# Reshaping a two-helix minibinder against an alpha/beta hydrolase

The target, an alpha/beta hydrolase from Bradyrhizobium septentrionale: MAEAELEGDVPTSLRKLYYWSSGEGQKAGAKIENPAARGLLDRLVDPDPLPAWLSAADLDYFASQFQNSGFRGPLNRYRNSERDFEDMAVFDGRQITQPTAFMAGSLEPILRMIPGVDMVNLMRQRCADLRLVRIMEDAGHWLQQERPAEVNAALLEFLRGLPAA

The starting binder, 66 residues long: GSSEEKKRKRLKKFVKGYILQQILIRQDVIEKYPDYDPEELAKIIQRATDEYNIEVLIKYDEVLNS

Modelled complex:
């Protein structure tokens, strides 16, 4: 989808994207047939009511960030190296040697779009010190919002297990 | 065909990049803020992850429609 489409109506864009990529939306099949669709957002369900995990305060926060900087601003430090990083990381053959944790929802759409992808096996191959793996049943892309208590507990378990600096 | 093979190859690179960026975002935050207590650090990690996750959906659409 084009950045201009997203920036034309940020609150609606966020509602649709949050829902579609969530576990709730993935289970519901939150796309619609729309012959007049000109982009992705036209085919996405606009949830009403909002999912219980998606607060107005969080939407206001993200909407204000994107209205101030657009969708490119929050991740700018990664953008200049994104292409090189992906190519180098995928083809370098070297492992990540720092302690790592991996958490994901079982219904994460990014991880489901290629059949046969074994996420945990990929992480074990790429991480020399993979200390925590948590796959949270029926959660999706917005794991921190969909399962806040579980994510917080897993993060704290991981962080408290790190050696003192 | 060839077009579908190219799309599948880009999707594989995208998925692998997403997985690695989720890890590297956490490592970058940990390295920047070594003196923060775990509860404050967890909040910073969650915010950085949320901001990246929105960009991933933009990239996903670009990969599918390029």
């Amino acid at each position: 989808m084009a950045e201009a489409e997203l920036e034309g109506d940020v609150p609606t864009s966020l509602r649709k994207l949050y829902y579609w990529s969530s576990g709730e939306g993935q289970k519901a099949g939150a796309k619609i047939e729309n012959p007049a669709a000109r982009g992705l957002l036209d085919r996405l369900v606009d949830p009403d009511p909002l999912p219980a995990w998606l607060s107005a305060a969080d939407l206001d926060y993200f909407a204000s960030q994107f209205q101030n900087s657009g969708f490119r601003g929050p991740l700018n430090r990664y953008r200049n190296s994104e292409r090189d990083f992906e190519d180098m990381a995928v083809f370098d053959g070297r492992q990540i040697t720092q302690p790592t944790a991996f958490m994901a929802g079982s219904l994460e759409p990014i991880l489901r779009m290629i059949p046969g992808v074994d996420m945990v096996n990929l992480m074990r191959q790429r991480c020399a010190d993979l200390r925590l793996v948590r796959i949270m049943e029926d959660a999706g892309h917005w794991l921190q919002q969909e399962r806040p208590a579980e994510v917080n507990a897993a993060l704290l378990e991981f962080l408290r297990g790190l050696p003192a600096a | 065909g060839s077009s579908e093979e190219k799309k599948r190859k880009r999707l594989k690179k995208f998925v692998k990049g997403y997985i690695l960026q989720q890890i590297l975002i956490r490592q970058d935050v940990i390295e920047k803020y070594p003196d923060y207590d775990p509860e404050e650090l967890a909040k910073i990690i969650q915010r950085a992850t949320d901001e990246y996750n929105i960009e991933v959906l933009i990239k996903y659409d670009e990969v599918l429609n390029s």

The site is largely helical, with some strands and loops. The binder's first helix runs from target Met113 and Ile114 past Met123 toward Leu159. Its second returns along target Leu155, Gln144, His141 and Trp142 to reach Trp20.

All structures and effects on binding here come from computation, not from experiment. Each variant makes two replacements in the best design so far and is compared with it, so neither replacement is tested alone.

## Contacts along both helices

Problem: What happens when the binder changes leucine 11 to phenylalanine and glutamate 62 to leucine?

Solution: The modelled interaction gets weaker, and the starting design stays. Binder Leu11 originally rests on target Met113 and Ile114, while binder Glu62 has no lasting contact. The variant cannot be placed reliably, so poor fit of the larger ring is only a possibility.

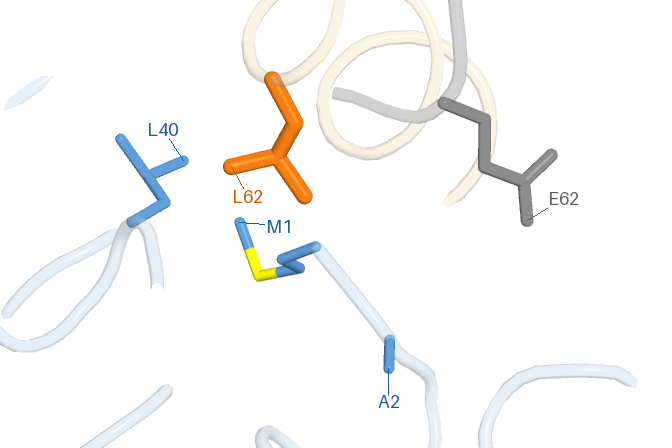
Glutamate 62 to leucine, overlaid on the earlier pose near target Met1, Ala2 and Leu40, with the old side chain gray, the new one orange and target residues blue. In every panel, a dashed line is a polar contact in that particular model; some don't hold up in repeat predictions, and the text doesn't count them.

Problem: How does the binder fare with threonine 49 to serine and aspartate 50 to tyrosine?

Solution: This pair is predicted to weaken binding and is dropped. Before the change, binder Thr49 lies against target Gln144 and binder Asp50 hydrogen-bonds to target Gln145. The new pose is uncertain, but losing a methyl group and trading a compact carboxylate for a ring could disturb this polar patch.

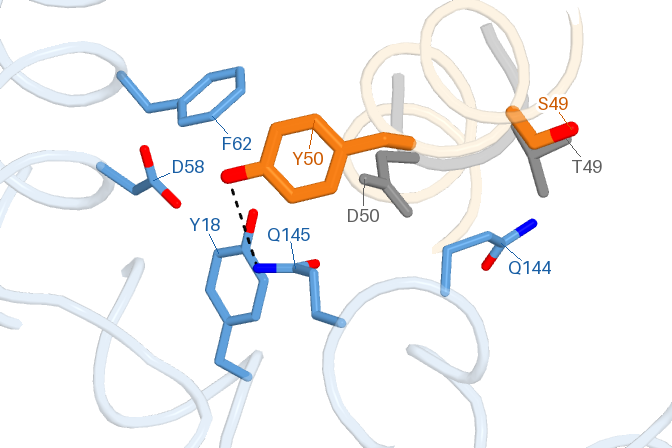
Aspartate 50 to tyrosine and threonine 49 to serine, with target Tyr18, Phe62, Gln144 and Gln145.

Problem: What follows from glutamine 27 to threonine together with tyrosine 60 to aspartate?

Solution: The modelled interaction gets much weaker, so neither is kept. Binder Gln27 normally hydrogen-bonds to the backbone of target Pro99, and binder Tyr60 sits among target Trp20, Ile110 and Met113. No dependable pose emerges. Threonine may lack the reach, and a charge probably suits those nonpolar neighbours badly.

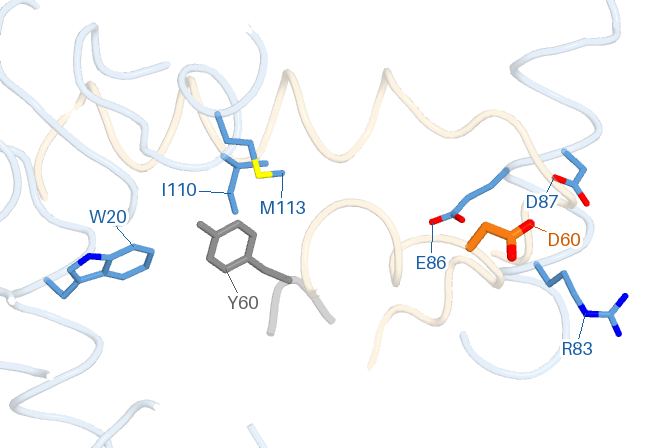
Tyrosine 60 to aspartate, overlaid on the earlier pose near target Trp20, Ile110 and Met113.

Problem: What is the effect of glutamate 39 to aspartate and isoleucine 45 to lysine?

Solution: Predicted binding weakens sharply, and the starting design remains. Binder Glu39 forms a salt bridge with target Arg160, and binder Ile45 nestles against target Leu155 and Leu159. The variant's placement is unclear, though aspartate shortens the acid's reach and lysine could bury a charge among leucines.

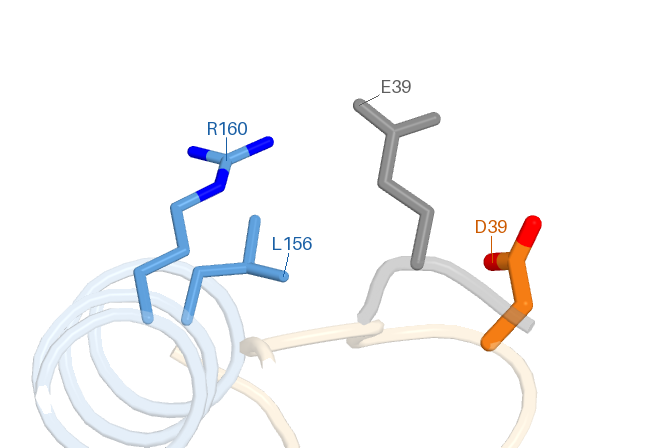
Glutamate 39 to aspartate, overlaid on the earlier pose beside target Leu156 and Arg160.

Problem: How does the interface respond to valine 15 to arginine and proline 38 to valine?

Solution: A much weaker modelled interaction rules this variant out. Binder Val15 starts against target Met113 and Ile114, and binder Pro38 against target Arg160. Without a trustworthy pose, one can only suspect that arginine is too long and polar, or that losing proline alters the backbone.

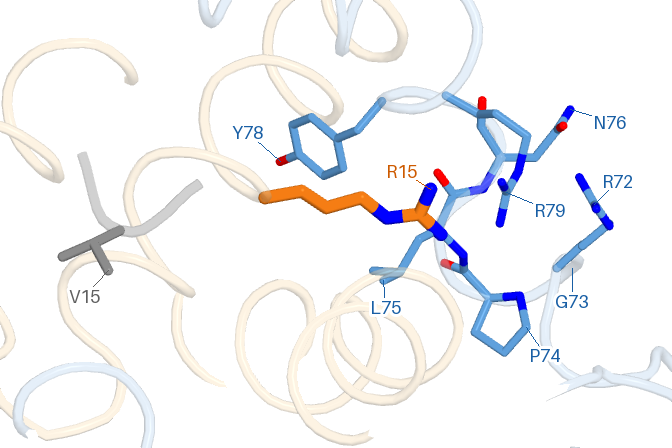
Valine 15 to arginine, overlaid on the earlier pose with target Pro74, Leu75, Tyr78 and Arg79.

Problem: What comes of glutamate 31 to aspartate and alanine 42 to glycine?

Solution: They are predicted to weaken binding greatly and are discarded. Binder Glu31 only grazes target Gln98, whereas binder Ala42 touches target Leu155. The model settles on no convincing arrangement. Glycine removes a methyl group and tends to loosen helices, which may contribute.

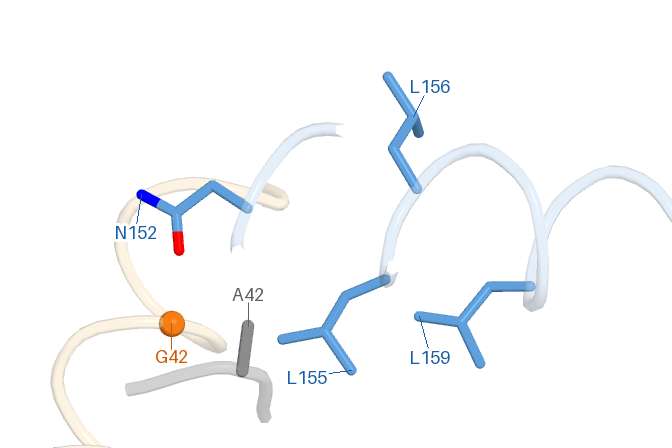
Alanine 42 to glycine, with target Asn152, Leu155, Leu156 and Leu159.

## Facing target Phe85, Trp20, Ala101 and Arg160

Problem: What do leucine 20 to aspartate and tyrosine 60 to phenylalanine do together?

Solution: The modelled interaction gets much stronger, and this becomes the best design so far. Binder Leu20 lies on target Phe85 and Ile96; Asp20 instead touches target Met88 and forms a salt bridge with target Arg126. Binder Phe60 keeps tyrosine's contacts with target Trp20, Ile110 and Met113 and adds Pro109. The charge pair, the less polar ring or both may be responsible.

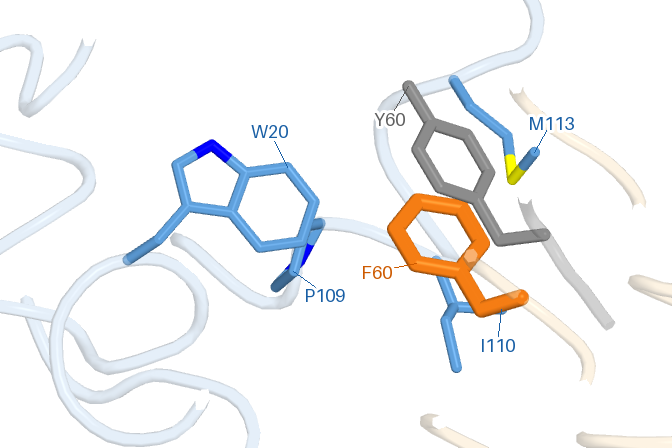
Tyrosine 60 to phenylalanine, with target Trp20, Pro109, Ile110 and Met113.

Problem: With Asp20 and Phe60 in the binder, what do arginine 26 to glutamine and isoleucine 54 to methionine do?

Solution: They are predicted to strengthen binding, and both are carried forward. Binder Gln26 preserves arginine's hydrogen bond to the backbone of target Ala101 and also leans on Ala101 and Phe158. Binder position 54 keeps target Trp142 but exchanges Phe62 and Phe66 for Leu14 and Tyr18 of the target. A neutral amide and a flexible nonpolar chain may fit these surroundings more closely.

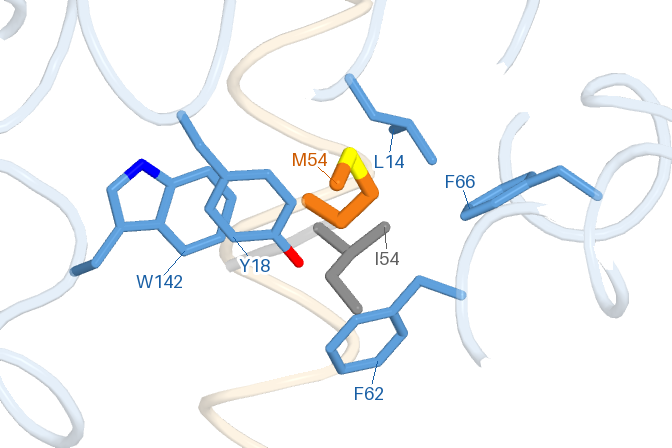
Isoleucine 54 to methionine, with target Leu14, Tyr18, Phe62, Phe66 and Trp142.

Problem: Where do glutamate 39 to leucine and leucine 41 to phenylalanine lead?

Solution: The modelled interaction gets far weaker, and the pair is set aside. The new pose is unreliable, but leucine cannot reproduce binder Glu39's salt bridge to target Arg160. Phenylalanine might also crowd target Leu159, which binder Leu41 touches.

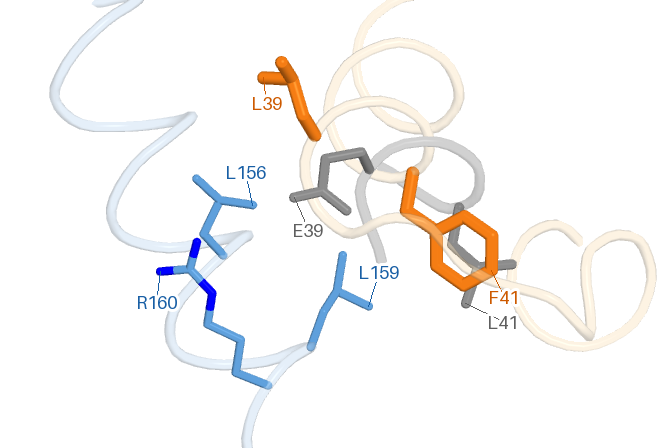
Glutamate 39 to leucine and leucine 41 to phenylalanine, with target Leu156, Leu159 and Arg160.

## The end of the second helix and its neighbours on the first

Problem: How do glutamate 55 to alanine and leucine 57 to methionine affect the complex?

Solution: Predicted binding stays about level, so neither is adopted. Binder Ala55 retains glutamate's contact with target Tyr78 and adds Pro74. Binder Met57 keeps target Ser21, His141 and Trp142 while swapping Leu17 for Ile110. Position 55 apparently does not need its charge.

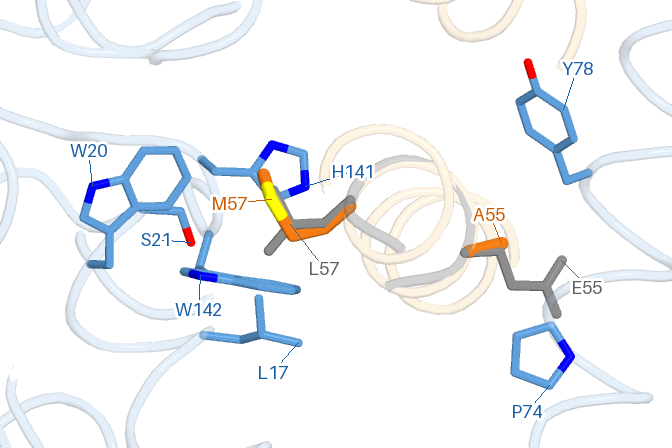
Leucine 57 to methionine and glutamate 55 to alanine, with target Leu17, Ser21, Pro74, Tyr78, His141 and Trp142.

Problem: What about glutamate 55 to serine with isoleucine 58 to valine?

Solution: The modelled interaction is essentially unchanged, and so is the best design so far. Binder Ser55 holds on to target Tyr78 and picks up Leu75. Binder Val58 keeps target Phe71, loses Leu6 and Leu75, and meets Glu3. These shifts may offset one another.

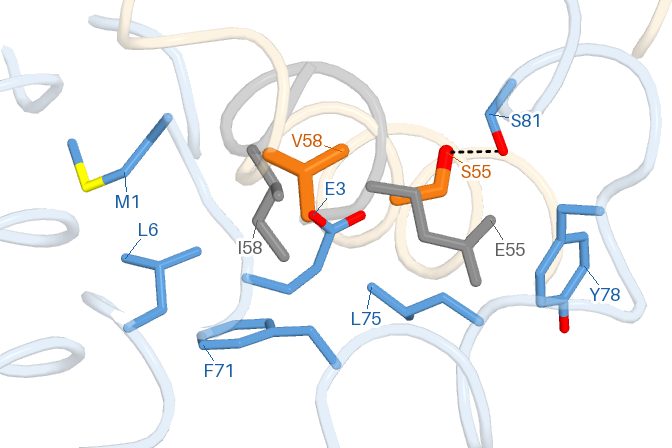
Isoleucine 58 to valine and glutamate 55 to serine, with target Glu3, Leu6, Phe71, Leu75 and Tyr78.

Problem: What results from lysine 16 to arginine and aspartate 61 to glutamate?

Solution: Binding is predicted to hold steady, and the variant is not kept. Binder Arg16 gains a salt bridge to target Asp92 but, like lysine, sits near positive target Arg126. Binder Glu61 adds target Leu17 yet stays near negative target Glu5. Lingering repulsion may limit any gain.

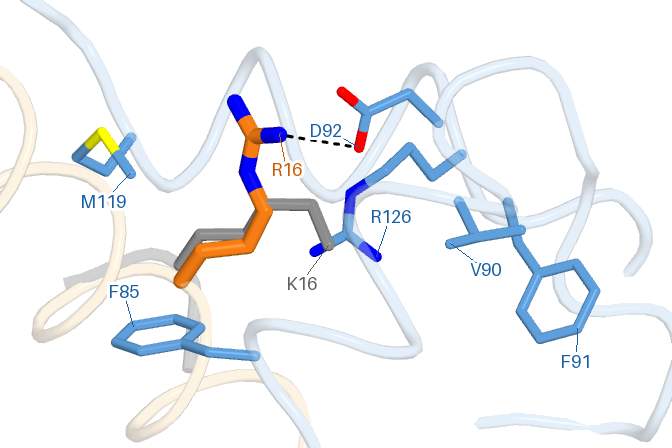
Lysine 16 to arginine, with target Phe85, Asp92, Met119 and Arg126.

Problem: How does the binder respond to valine 15 to alanine and glutamine 26 to methionine?

Solution: The modelled interaction stays much the same, and neither carries over. Binder Ala15 loses target Met113 and Ile114, keeping Met119. Binder Met26 gives up the hydrogen bond to target Ala101 but still touches it, and trades Phe158 for Leu155. The contacts do not explain why these losses are tolerated.

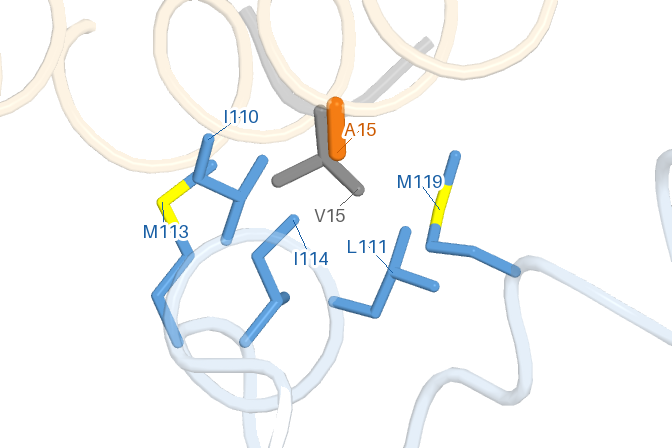
Valine 15 to alanine, with target Ile110, Met113, Ile114 and Met119.

Problem: What happens with proline 38 to leucine and phenylalanine 60 to leucine?

Solution: This combination is predicted to weaken binding and is left behind. Binder Leu38 meets target Leu159 and Arg160 just as proline does. Binder Leu60 keeps target Met113 but loses Trp20, Pro109 and Ile110. That thinner packing is a plausible cause, though the missing proline could matter too.

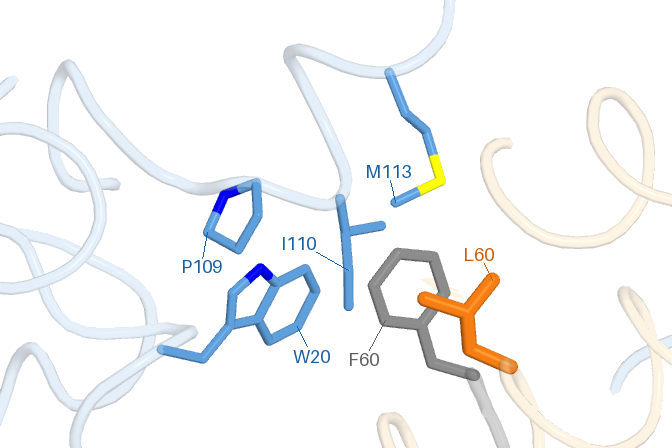
Phenylalanine 60 to leucine, with target Trp20, Pro109, Ile110 and Met113.

## Around target Leu155, Tyr78 and His141

Problem: What is the outcome of alanine 42 to histidine and glutamate 55 to lysine?

Solution: The modelled interaction gets much weaker, so both are dropped. Binder His42 reaches beyond target Leu155 to Gln144, Pro148 and Val151 and hydrogen-bonds to Asn152. Binder Lys55 leaves target Tyr78 for Phe71 and Leu75. Extra contacts need not help: the ring may be crowded, or the charge misplaced.

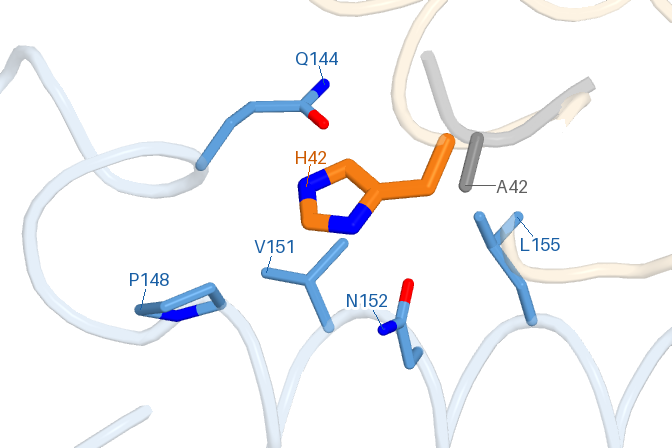
Alanine 42 to histidine, with the old binder overlaid on the new pose near target Gln144, Pro148, Val151, Asn152 and Leu155.

Problem: How do tyrosine 18 to serine and isoleucine 19 to leucine play out?

Solution: Predicted binding weakens, and the variant is passed over. Binder Tyr18 hydrogen-bonds to target Glu108 and lies against Ile110, Leu111 and His141; serine sustains none of this. Binder Leu19 merely swaps target Met119 for Leu122, so losing the tyrosine seems the likelier cause.

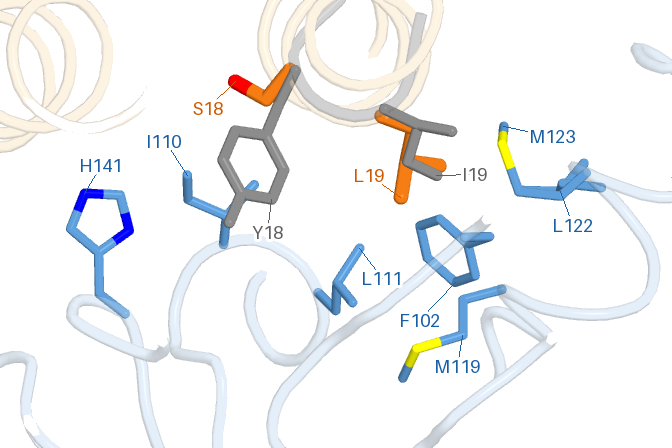
Isoleucine 19 to leucine and tyrosine 18 to serine, with target Phe102, Ile110, Leu111, Met119, Leu122 and His141.

Problem: What do glutamine 21 to glutamate and tyrosine 52 to leucine bring?

Solution: The modelled interaction holds about even, and neither is retained. Both original side chains only brush target Tyr78. Binder Glu21 forms a salt bridge with target Arg77, while binder Leu52 has no persistent partner. Meanwhile binder Tyr18 loses target Glu108 and Leu111, perhaps cancelling the gain.

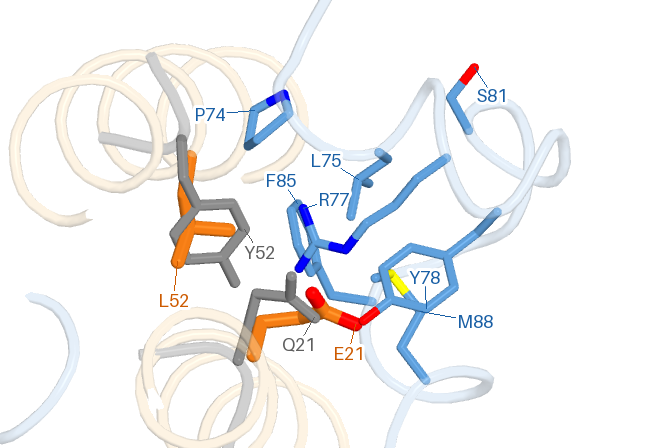
Glutamine 21 to glutamate and tyrosine 52 to leucine, with target Arg77, Tyr78 and Phe85.

Problem: What follows from aspartate 20 to glutamate and leucine 57 to phenylalanine?

Solution: The pair is predicted to weaken binding and is not taken up. Binder Glu20 preserves the salt bridge to target Arg126 and touches Met88. Binder Phe57 keeps target Leu17 and Trp142 but loses Ser21 and His141. The rigid ring may fit awkwardly, though the longer acid could share the blame.

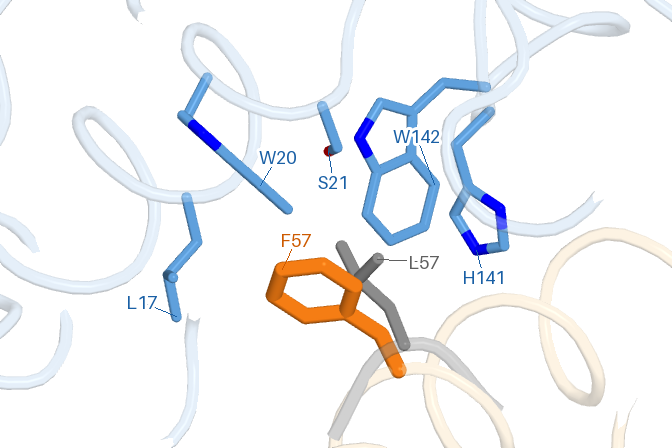
Leucine 57 to phenylalanine, with target Leu17, Ser21, His141 and Trp142.

Problem: How does the binder fare with leucine 57 to alanine and phenylalanine 60 to valine?

Solution: The modelled interaction is about the same, and the best design so far stands. Binder Ala57 loses target Ser21 and His141 just as Phe57 does, suggesting that bulk matters more there than those contacts. Binder Val60 loses target Pro109 but, unlike Leu60, keeps Trp20 and Ile110. A ring appears dispensable at this position.

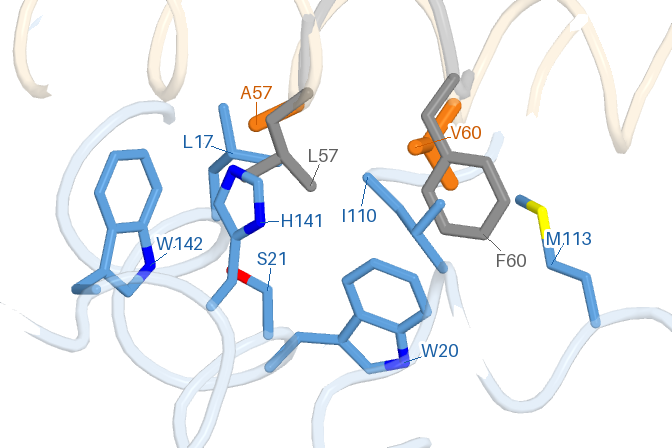
Phenylalanine 60 to valine and leucine 57 to alanine, with target Leu17, Trp20, Ile110, Met113, His141 and Trp142.

## What this target wants from a binder

The best design overall carries leucine 20 to aspartate, arginine 26 to glutamine, isoleucine 54 to methionine and tyrosine 60 to phenylalanine. Its pose is modelled with confidence, and its predicted binding is much stronger than the starting design's.

Its sequence: GSSEEKKRKRLKKFVKGYIDQQILIQQDVIEKYPDYDPEELAKIIQRATDEYNMEVLIKFDEVLNS

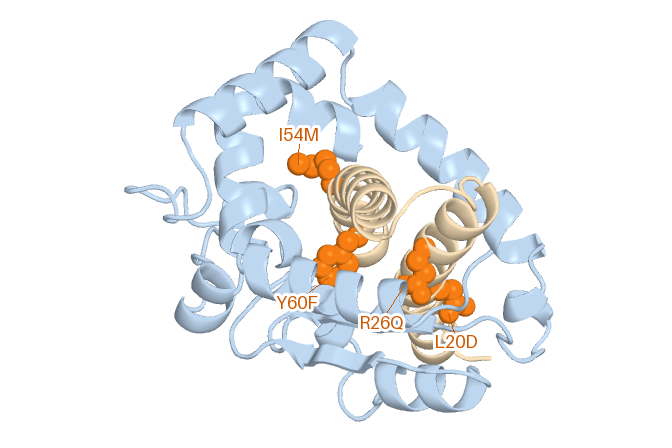
The whole final complex, with the target pale blue, the binder pale orange and the replaced side chains as orange spheres.

The predictions favor nonpolar packing flanked by matched charges, although paired replacements make each preference an inference. On the binder's first helix, that means Leu11 and a small nonpolar residue at 15 near target Met113 and Met119, Tyr18 against target Ile110 and His141, and Asp20 opposite target Arg126. Neutral glutamine or methionine suits position 26.

On the second helix, they favor Pro38, Glu39 opposite target Arg160, and Ala42 and Ile45 against target Leu155. Binder Thr49 and Asp50 meet target Gln144 and Gln145, and binder Met54 meets target Trp142. Position 57 accepts leucine, methionine or alanine. Position 60 wants a nonpolar side chain that reaches target Trp20 and Ile110, as phenylalanine and valine do.

The predictions argue against charges at binder positions 15, 45 and 60, glycine or histidine at 42, a ring at 57, and giving up Tyr18 or Glu39.